# Weighing swaps in a minibinder against a TIGR01244 family protein

The target is a TIGR01244 family protein from Gammaproteobacteria, or possibly one domain of it.

Target sequence: MDIKELEPGFSICHAIYPSDMAELKSRGFRAIICNRMPGEAEDHVDDAELRQAAKAIGIEWVEIPVTPGEYTPEAVEAFGVAIETLPTPILAFCRSGRRAVSLWIHNQMQQATCDIGPLLQAAHAAGHDLHEQKDTFIKR

Starting binder, a helical design of 77 residues: SAEELAEHKRRVARWLLRRAAADYSEAEGLLRLARRVLEIAREKGLEGFEEVERELERVAEGYERWRAEEERRQRGQ

Predicted complex (target, then binder):
Amino acid sequence: MDIKELEPGFSICHAIYPSDMAELKSRGFRAIICNRMPGEAEDHVDDAELRQAAKAIGIEWVEIPVTPGEYTPEAVEAFGVAIETLPTPILAFCRSGRRAVSLWIHNQMQQATCDIGPLLQAAHAAGHDLHEQKDTFIKR
Amino acid sequence: SAEELAEHKRRVARWLLRRAAADYSEAEGLLRLARRVLEIAREKGLEGFEEVERELERVAEGYERWRAEEERRQRGQ
Repeated sequence: MDIKELEPGFSICHAIYPSDMAELKSRGFRAIICNRMPGEAEDHVDDAELRQAAKAIGIEWVEIPVTPGEYTPEAVEAFGVAIETLPTPILAFCRSGRRAVSLWIHNQMQQATCDIGPLLQAAHAAGHDLHEQKDTFIKR
Repeated sequence: SAEELAEHKRRVARWLLRRAAADYSEAEGLLRLARRVLEIAREKGLEGFEEVERELERVAEGYERWRAEEERRQRGQ
């Protein structure tokens, strides 16, 4: 697993498997946000199996599915509420982690908690170069 | 405006509740978030959430019945 912390208590990752849950628990993770769309993982483990594995080991689970590049106001707000409500540390994942980091930037910009430059730098350090999408994060 | 914010919060809560009602196996986390959205709306003094609160209660009750039945089925295996 290639887990990247974006801020204290919040990390992102690529796709995970049920066998990863014991390691996630041992690292101290208390909650998982899944950003994949239903049925997206054709040849991967079903998200229902991941949810059951998390529940079995006491890790909180929520699904906030988004289509890549389509970050609706409802999903962005639900993601922000999840970060504020779920026990920390939180792991958010999708196939590559790009949707998770994009939702995080959208939420940070809505809260006006950080300038876009540092957010794009944090995303880049996490392996996601989002500089060409800068204008999509800046609300009018 | 306060009404625009309230309508946005109603949309978010309804979206979460519709998903929870459509698949109770996902509902625990979704219900937690929906309750938090309504709590935030209340803290901000927003109004017009009576119907969404009733929907939350209905979905939560359906989830609890589903969970009890699911636990019985798993113990029977």

The site on the target spans a helical stretch from Pro73 to Thr85, a strand from Glu60 to Glu63, the loop residues Ile64 and Pro65, and Arg51 on another helix. It mixes nonpolar side chains with several glutamates.

Every structure and binding outcome here is computed rather than measured. Each mutant is made from, and compared with, the incumbent, meaning the best design so far.

## 1. Leu30Phe and Arg36Phe

Is the Leu30Phe/Arg36Phe mutant predicted to bind better than, worse than or the same as the starting design?

Prediction: Worse, so the starting design remains the incumbent.

On binder helix 2, Leu30 only grazes target Val62 and Glu63, while Arg36 rests against target Val81 and Thr85. The mutant cannot be placed reliably on the target. The rings may crowd the interface, but neither swap can be singled out.

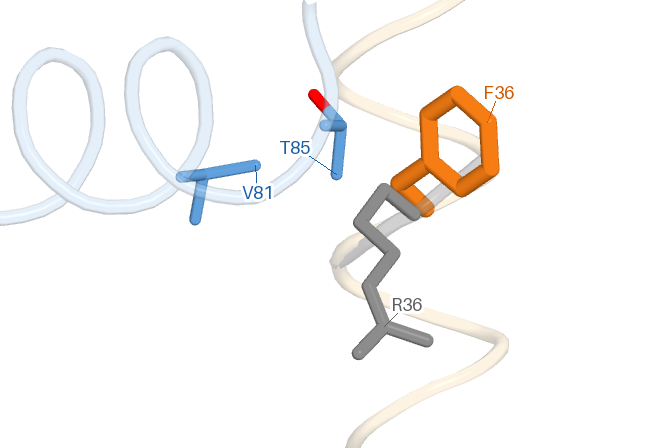
Arg36Phe beside target Val81 and Thr85, with the old side chain gray, the new one orange and target residues blue. Here and below, any dashes link polar atoms that lie close in one sampled model; the text follows the consensus of the predictions, so the two can differ.

## 2. Arg19Gln

Is the Arg19Gln mutant predicted to be the better binder here?

Prediction: Yes, predicted better. It becomes the incumbent.

Arg19, on binder helix 1, forms a salt bridge with target Glu63, hydrogen-bonds to its backbone, and lies against it and target Pro65. Gln19 keeps only the Pro65 contact. Elsewhere, binder Glu28 no longer sits close to the like-charged target Glu60. Relief of that repulsion may outweigh the lost bonds.

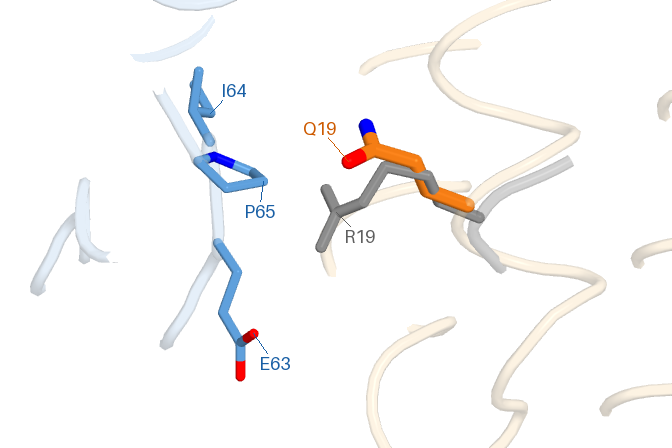
Arg19Gln with target Glu63, Ile64 and Pro65.

## 3. His8Phe and Phe49Met

Is the His8Phe/Phe49Met mutant worth pursuing for binding?

Prediction: Yes, it is expected to bind far better. Both swaps are carried forward.

His8, on binder helix 1, touches target Pro73 and Glu77 and hydrogen-bonds to the latter. Phe8 touches both without that bond, and its nonpolar ring may better suit the proline and the glutamate's carbon stem. Binder position 49, on helix 3, has no lasting target contact before or after. The contacts point toward Phe8, although the pairing leaves the credit unsettled.

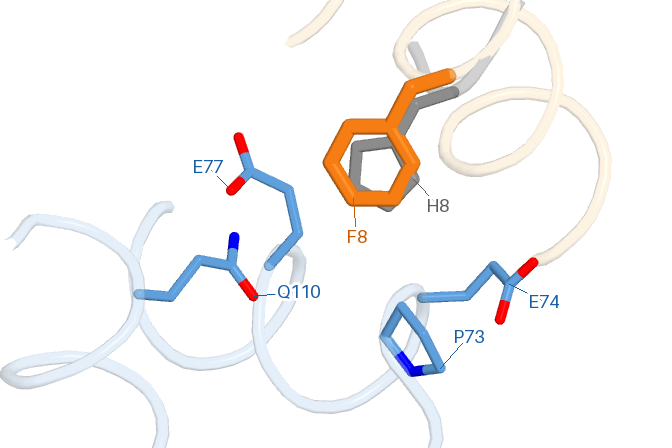
His8Phe with target Pro73, Glu74, Glu77 and Gln110.

## 4. Arg32Tyr

Does Arg32Tyr raise, lower or preserve predicted binding to the target?

Prediction: It lowers it, and the incumbent stays.

Arg32, on binder helix 2, forms a salt bridge with target Glu60 and leans on target Thr85. Tyr32 instead hydrogen-bonds to the Thr85 backbone. Some contacts appear elsewhere, but binder Leu33 and Arg36 leave target Val81, and binder Ser25 loses a hydrogen bond to target Arg51. The new contacts apparently do not repay these losses and the missing charge pair.

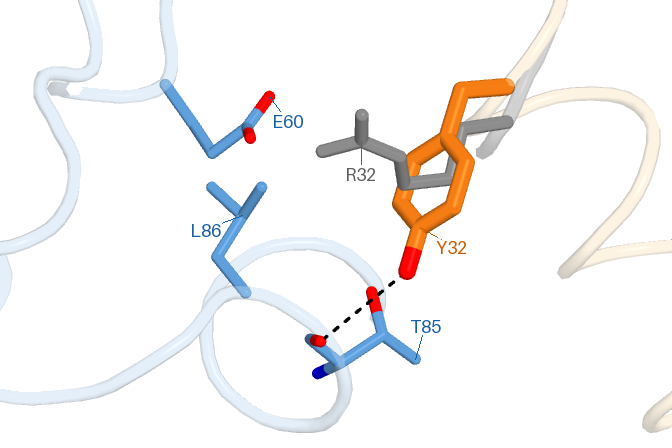
Arg32Tyr with target Glu60, Thr85 and Leu86.

## 5. Lys9Arg and Arg32His

Is the version with Lys9Arg and Arg32His expected to be a better binder than the incumbent?

Prediction: No, it is modelled as a far poorer binder. Neither swap is kept.

On binder helix 1, Arg9 preserves the salt bridge that Lys9 makes with target Glu77. Binder His32 still touches target Thr85 but, being shorter and mostly neutral, lacks arginine's bridge to target Glu60. Tyrosine loses that bridge too, making it a plausible cause, though Arg9 may contribute.

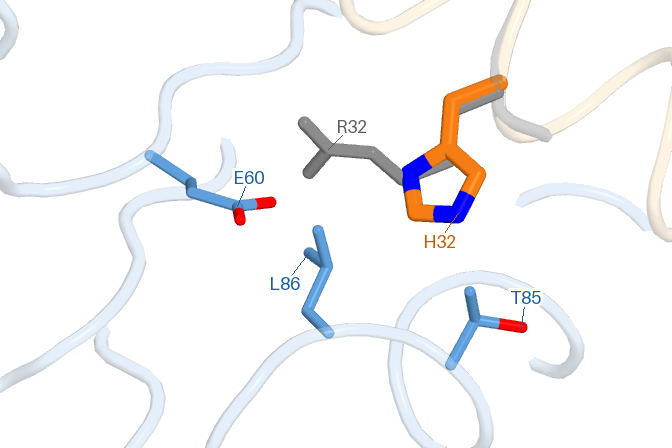
Arg32His with target Glu60, Thr85 and Leu86.

## 6. Phe8Leu

Is predicted binding better, worse or the same for the Phe8Leu mutant?

Prediction: Worse. The incumbent keeps Phe8.

Binder Phe8 covers target Pro73 and Glu77, whereas Leu8 reaches only Pro73. New contacts elsewhere, including binder Val12 with target Ala78, do not compensate. This lone swap suggests that being nonpolar is not enough here and that the ring's broad face matters.

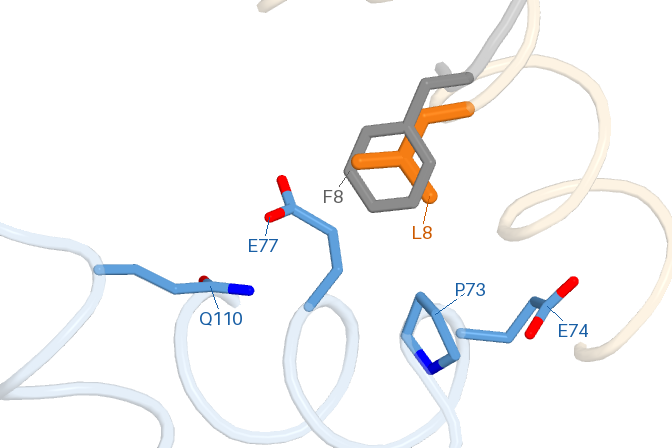
Phe8Leu with target Pro73, Glu74, Glu77 and Gln110.

## 7. Val12Ile

Is the Val12Ile mutant predicted to be the better binder?

Prediction: No, predicted far worse. The swap is dropped.

Val12, on binder helix 1, nestles against target Glu74 and Glu77. Isoleucine adds just one carbon, yet the mutant has no dependable modelled position on the target. Space may be tight where the helices meet, although there are no new contacts to confirm that.

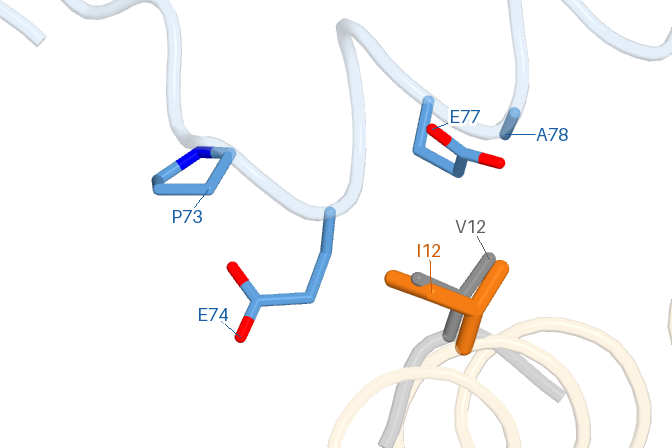
Val12Ile with target Pro73, Glu74, Glu77 and Ala78.

## 8. Leu5Glu and Glu26Ala

Is the Leu5Glu/Glu26Ala mutant worth pursuing for binding?

Prediction: Yes, it is computed to bind better, and both swaps enter the incumbent.

Glu26, in a binder loop, touches target Arg51 and Glu63, bringing its negative charge near that of Glu63. Ala26 keeps the Arg51 contact without the repulsion, which may explain the gain. Binder position 5, on helix 1, makes no steady contact as either residue, but its contribution cannot be separated out.

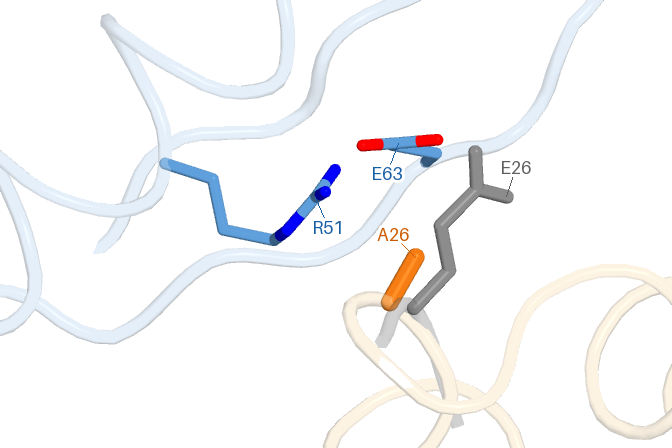
Glu26Ala with target Arg51 and Glu63.

## 9. Glu28Arg and Leu30Trp

Do Glu28Arg and Leu30Trp together raise, lower or preserve predicted binding?

Prediction: They roughly preserve it, so the incumbent is unchanged.

Both lie on binder helix 2. Glu28 has no regular partner, while Arg28 forms a salt bridge with target Glu60. Leu30 touches target Val62, while Trp30 lies against target Glu63 and hydrogen-bonds to its backbone. The added contacts look favorable and do not explain the lack of gain.

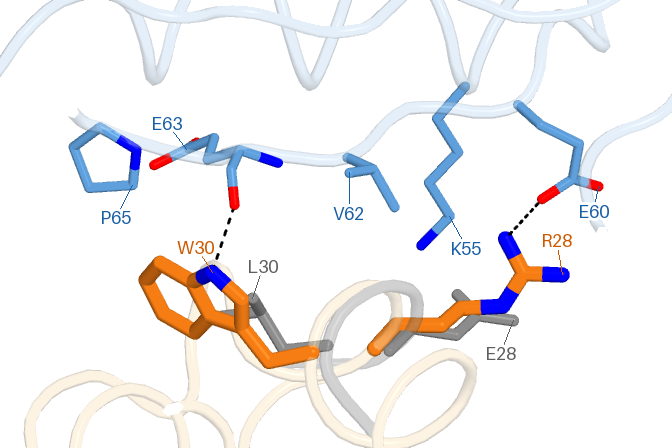
Leu30Trp and Glu28Arg with target Lys55, Glu60, Val62, Glu63 and Pro65.

## 10. Phe8Tyr and Arg36Glu

Is the Phe8Tyr/Arg36Glu version expected to bind better than the incumbent?

Prediction: No, it is a poorer predicted binder and is set aside.

Binder Tyr8 retains the ring's contacts with target Pro73 and Glu77, adding a hydrogen bond to the Pro73 backbone. Binder Arg36 rests on target Val81 and pairs with target Glu84, but Glu36 touches only target Thr85. Reversing the charge near Glu84 seems the likelier cost, though the tyrosine is never tested alone.

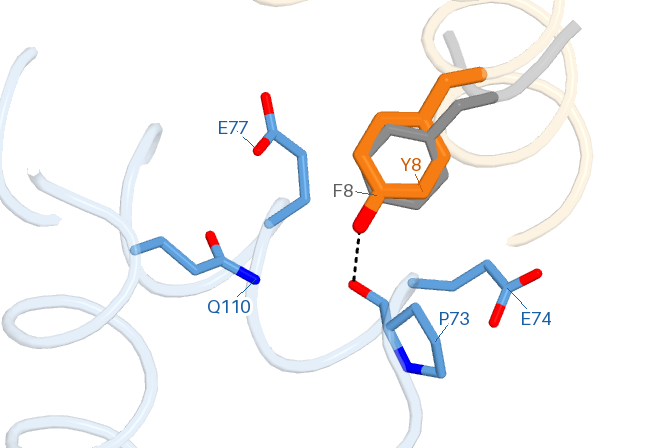
Phe8Tyr with target Pro73, Glu74, Glu77 and Gln110.

## 11. Phe8Arg and Val12Ile

Is the Phe8Arg/Val12Ile mutant better than, worse than or the same as the incumbent in predicted binding?

Prediction: Worse. Neither swap goes forward.

Where binder Phe8 lies across target Pro73 and Glu77, Arg8 merely brushes Glu77. Binder Val12 meets target Glu74, Glu77 and Ala78, but Ile12 retains only Glu77, and binder Gln19 leaves target Pro65. Helix 1 appears less well seated, consistent with the earlier single swaps at these positions.

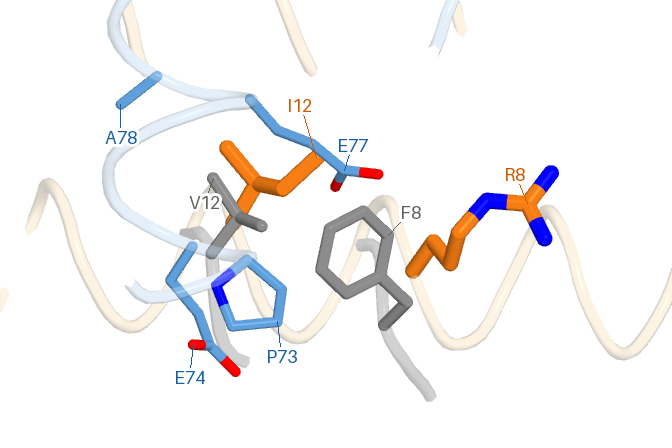
Val12Ile and Phe8Arg with target Pro73, Glu74, Glu77 and Ala78.

## 12. Val12His and Ala26Tyr

Is the Val12His/Ala26Tyr mutant predicted to be the better binder here?

Prediction: No, predicted far worse. The incumbent holds.

Rings replace binder Val12, which sits against target Glu74, Glu77 and Ala78, and binder Ala26, which touches target Arg51. No trustworthy arrangement of the complex emerges. Crowding at position 12 would agree with the Val12Ile result, but the tyrosine could also be responsible.

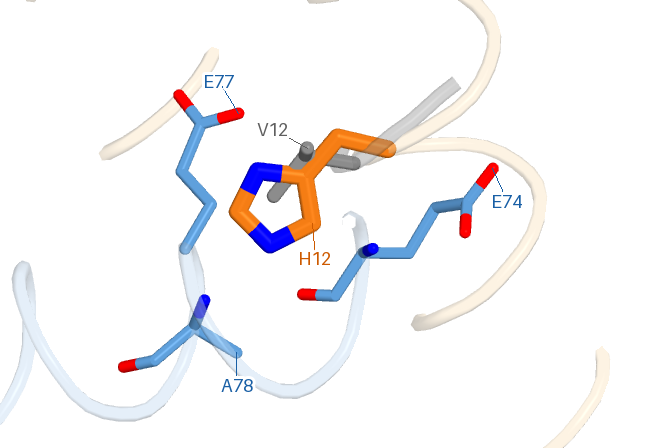
Val12His with target Glu74, Glu77 and Ala78.

## 13. Leu33Thr

Is the Leu33Thr mutant worth pursuing?

Prediction: Not for binding, which is predicted to be about unchanged. The binder keeps Leu33.

On binder helix 2, Leu33 meets a nonpolar patch formed by target Val62, Val81 and Ala82. The smaller Thr33 gives up only Val62. Meanwhile, binder Phe8 reaches target Glu74 and binder Ile40 reaches target Val81, perhaps offsetting the loss.

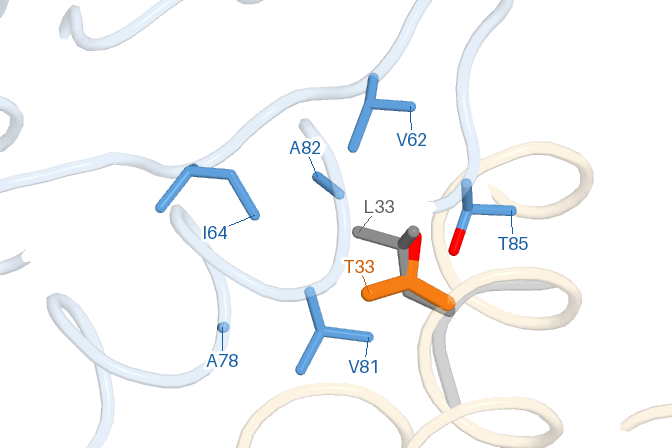
Leu33Thr with target Val62, Ile64, Ala78, Val81, Ala82 and Thr85.

## 14. Ala26Val

Does Ala26Val raise, lower or preserve modelled binding?

Prediction: It more or less preserves it, and the incumbent retains alanine.

Binder Ala26 touches target Arg51, and Val26 extends to target Glu63 as well. These are the residues the original glutamate touches, but valine brings no charge. Avoiding repulsion may therefore matter more in this loop than adding a little contact.

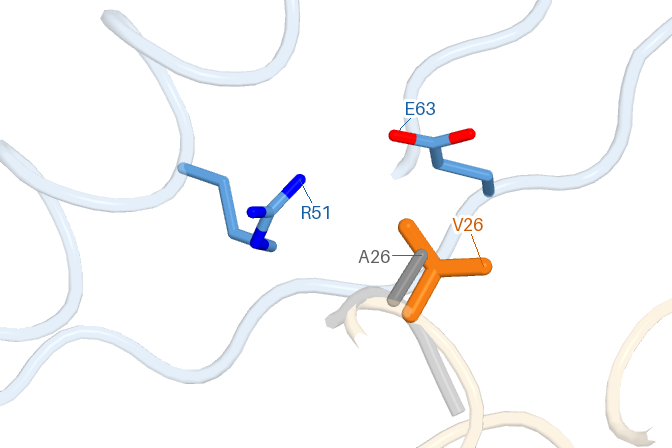
Ala26Val with target Arg51 and Glu63.

## 15. Lys9Arg and Leu16Phe

Is the version carrying Lys9Arg and Leu16Phe a better predicted binder than the incumbent?

Prediction: No, it is a poorer one. Both swaps are dropped.

Binder Arg9 again keeps the salt bridge to target Glu77. On binder helix 1, Leu16 touches target Ala78, and Phe16 adds target Val81. However, binder Arg36 loses its bridge to target Glu84, and target Glu74 trades contact with binder Trp15 for binder Phe8. The larger ring may disturb its neighbors, or Arg9, also present in an earlier losing mutant, may carry a cost.

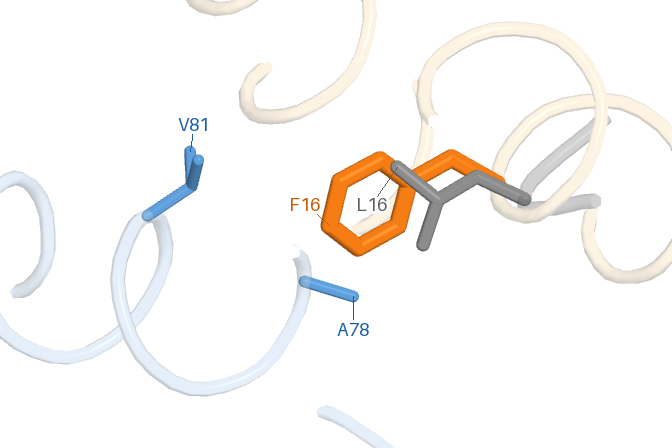
Leu16Phe with target Ala78 and Val81.

## 16. Lys9Ile and Ile40Gly

Is computed binding better, worse or the same for the Lys9Ile/Ile40Gly mutant?

Prediction: About the same, so the incumbent stands.

Binder Lys9 pairs with target Glu77, and Ile40, on binder helix 2, skims target Val81 and Glu84. Neither replacement keeps a steady contact, and the binder shifts. Its Arg11 switches salt bridges from target Glu74 to Glu77, while its Phe8 and Val12 leave target Pro73 and Glu74, respectively, and gain target Val81. This rearrangement may make up for the lost lysine.

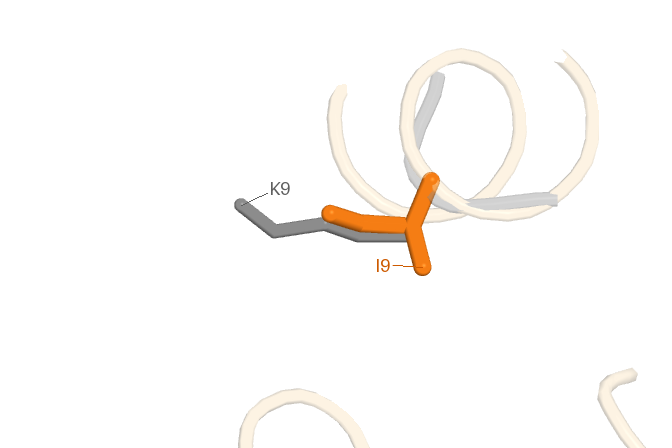
Lys9Ile, with the old binder laid onto the new pose and no target residue near enough to be drawn.

## 17. Ser25Gln and Leu33Trp

Is the Ser25Gln/Leu33Trp mutant predicted to be the better binder?

Prediction: No, predicted far worse. Neither swap is kept.

Ser25, in the binder loop, hydrogen-bonds to target Arg51 through both backbone and side chain. Binder Leu33 rests on target Val62, Val81 and Ala82. The mutant's placement is too uncertain to show contacts. Tryptophan may overfill a space that accepts leucine or threonine, or the longer glutamine may upset the bonding to Arg51.

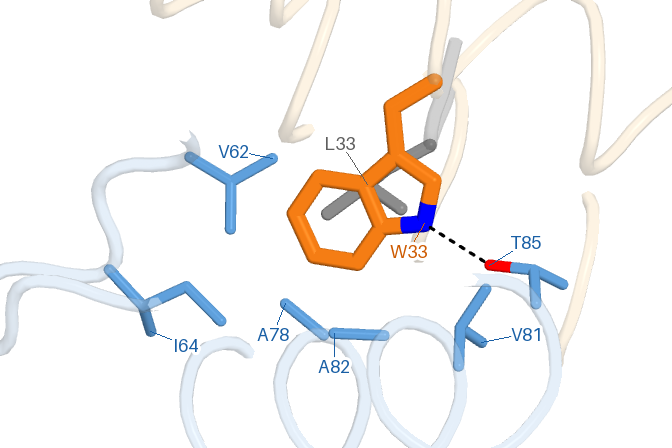
Leu33Trp with target Val62, Ile64, Ala78, Val81, Ala82 and Thr85.

## The resulting design

The best design overall is mutant 8, which carries Leu5Glu, His8Phe, Arg19Gln, Glu26Ala and Phe49Met. It is predicted to bind far better than the start, and its interface is modelled with confidence.

Final sequence: SAEEEAEFKRRVARWLLRQAAADYSAAEGLLRLARRVLEIAREKGLEGMEEVERELERVAEGYERWRAEEERRQRGQ

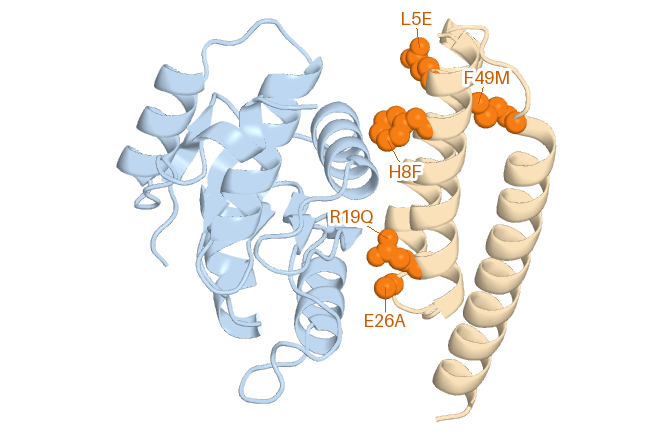
The whole final complex, with the target pale blue, the binder pale orange and side chains that differ from the start as orange spheres.

## What this target wants from a binder

On binder helix 1, the predictions favor phenylalanine at position 8, against target Pro73 and Glu77, and a compact valine at 12. Binder Trp15 and Leu16 cover target Ala78, although Trp15 is never varied. Binder Lys9 and Arg11 pair with target Glu77 and Glu74, though one shifted mutant manages without the lysine. At binder position 19, glutamine is preferred to arginine.

In the binder loop, the favored design holds target Arg51 with Ser25 and a small, uncharged residue at 26, where alanine and valine fare alike.

On binder helix 2, the predictions favor arginines at 32 and 36, facing target Glu60 and Glu84, with the cleaner evidence at 32. Binder Leu30, Leu33 and Val37 cover the nonpolar patch of target Val62, Val81 and Ala82, and threonine is tolerated at 33.

The predictions argue against enlarging binder Val12, removing the ring at 8 or giving up the positive charge at 32. From paired swaps, and so less firmly, they also discourage acidic residues at binder positions 26 and 36 and bulky rings at 16 and 33. Overall, they favor side chains that fit in size and charge over those that simply add contacts.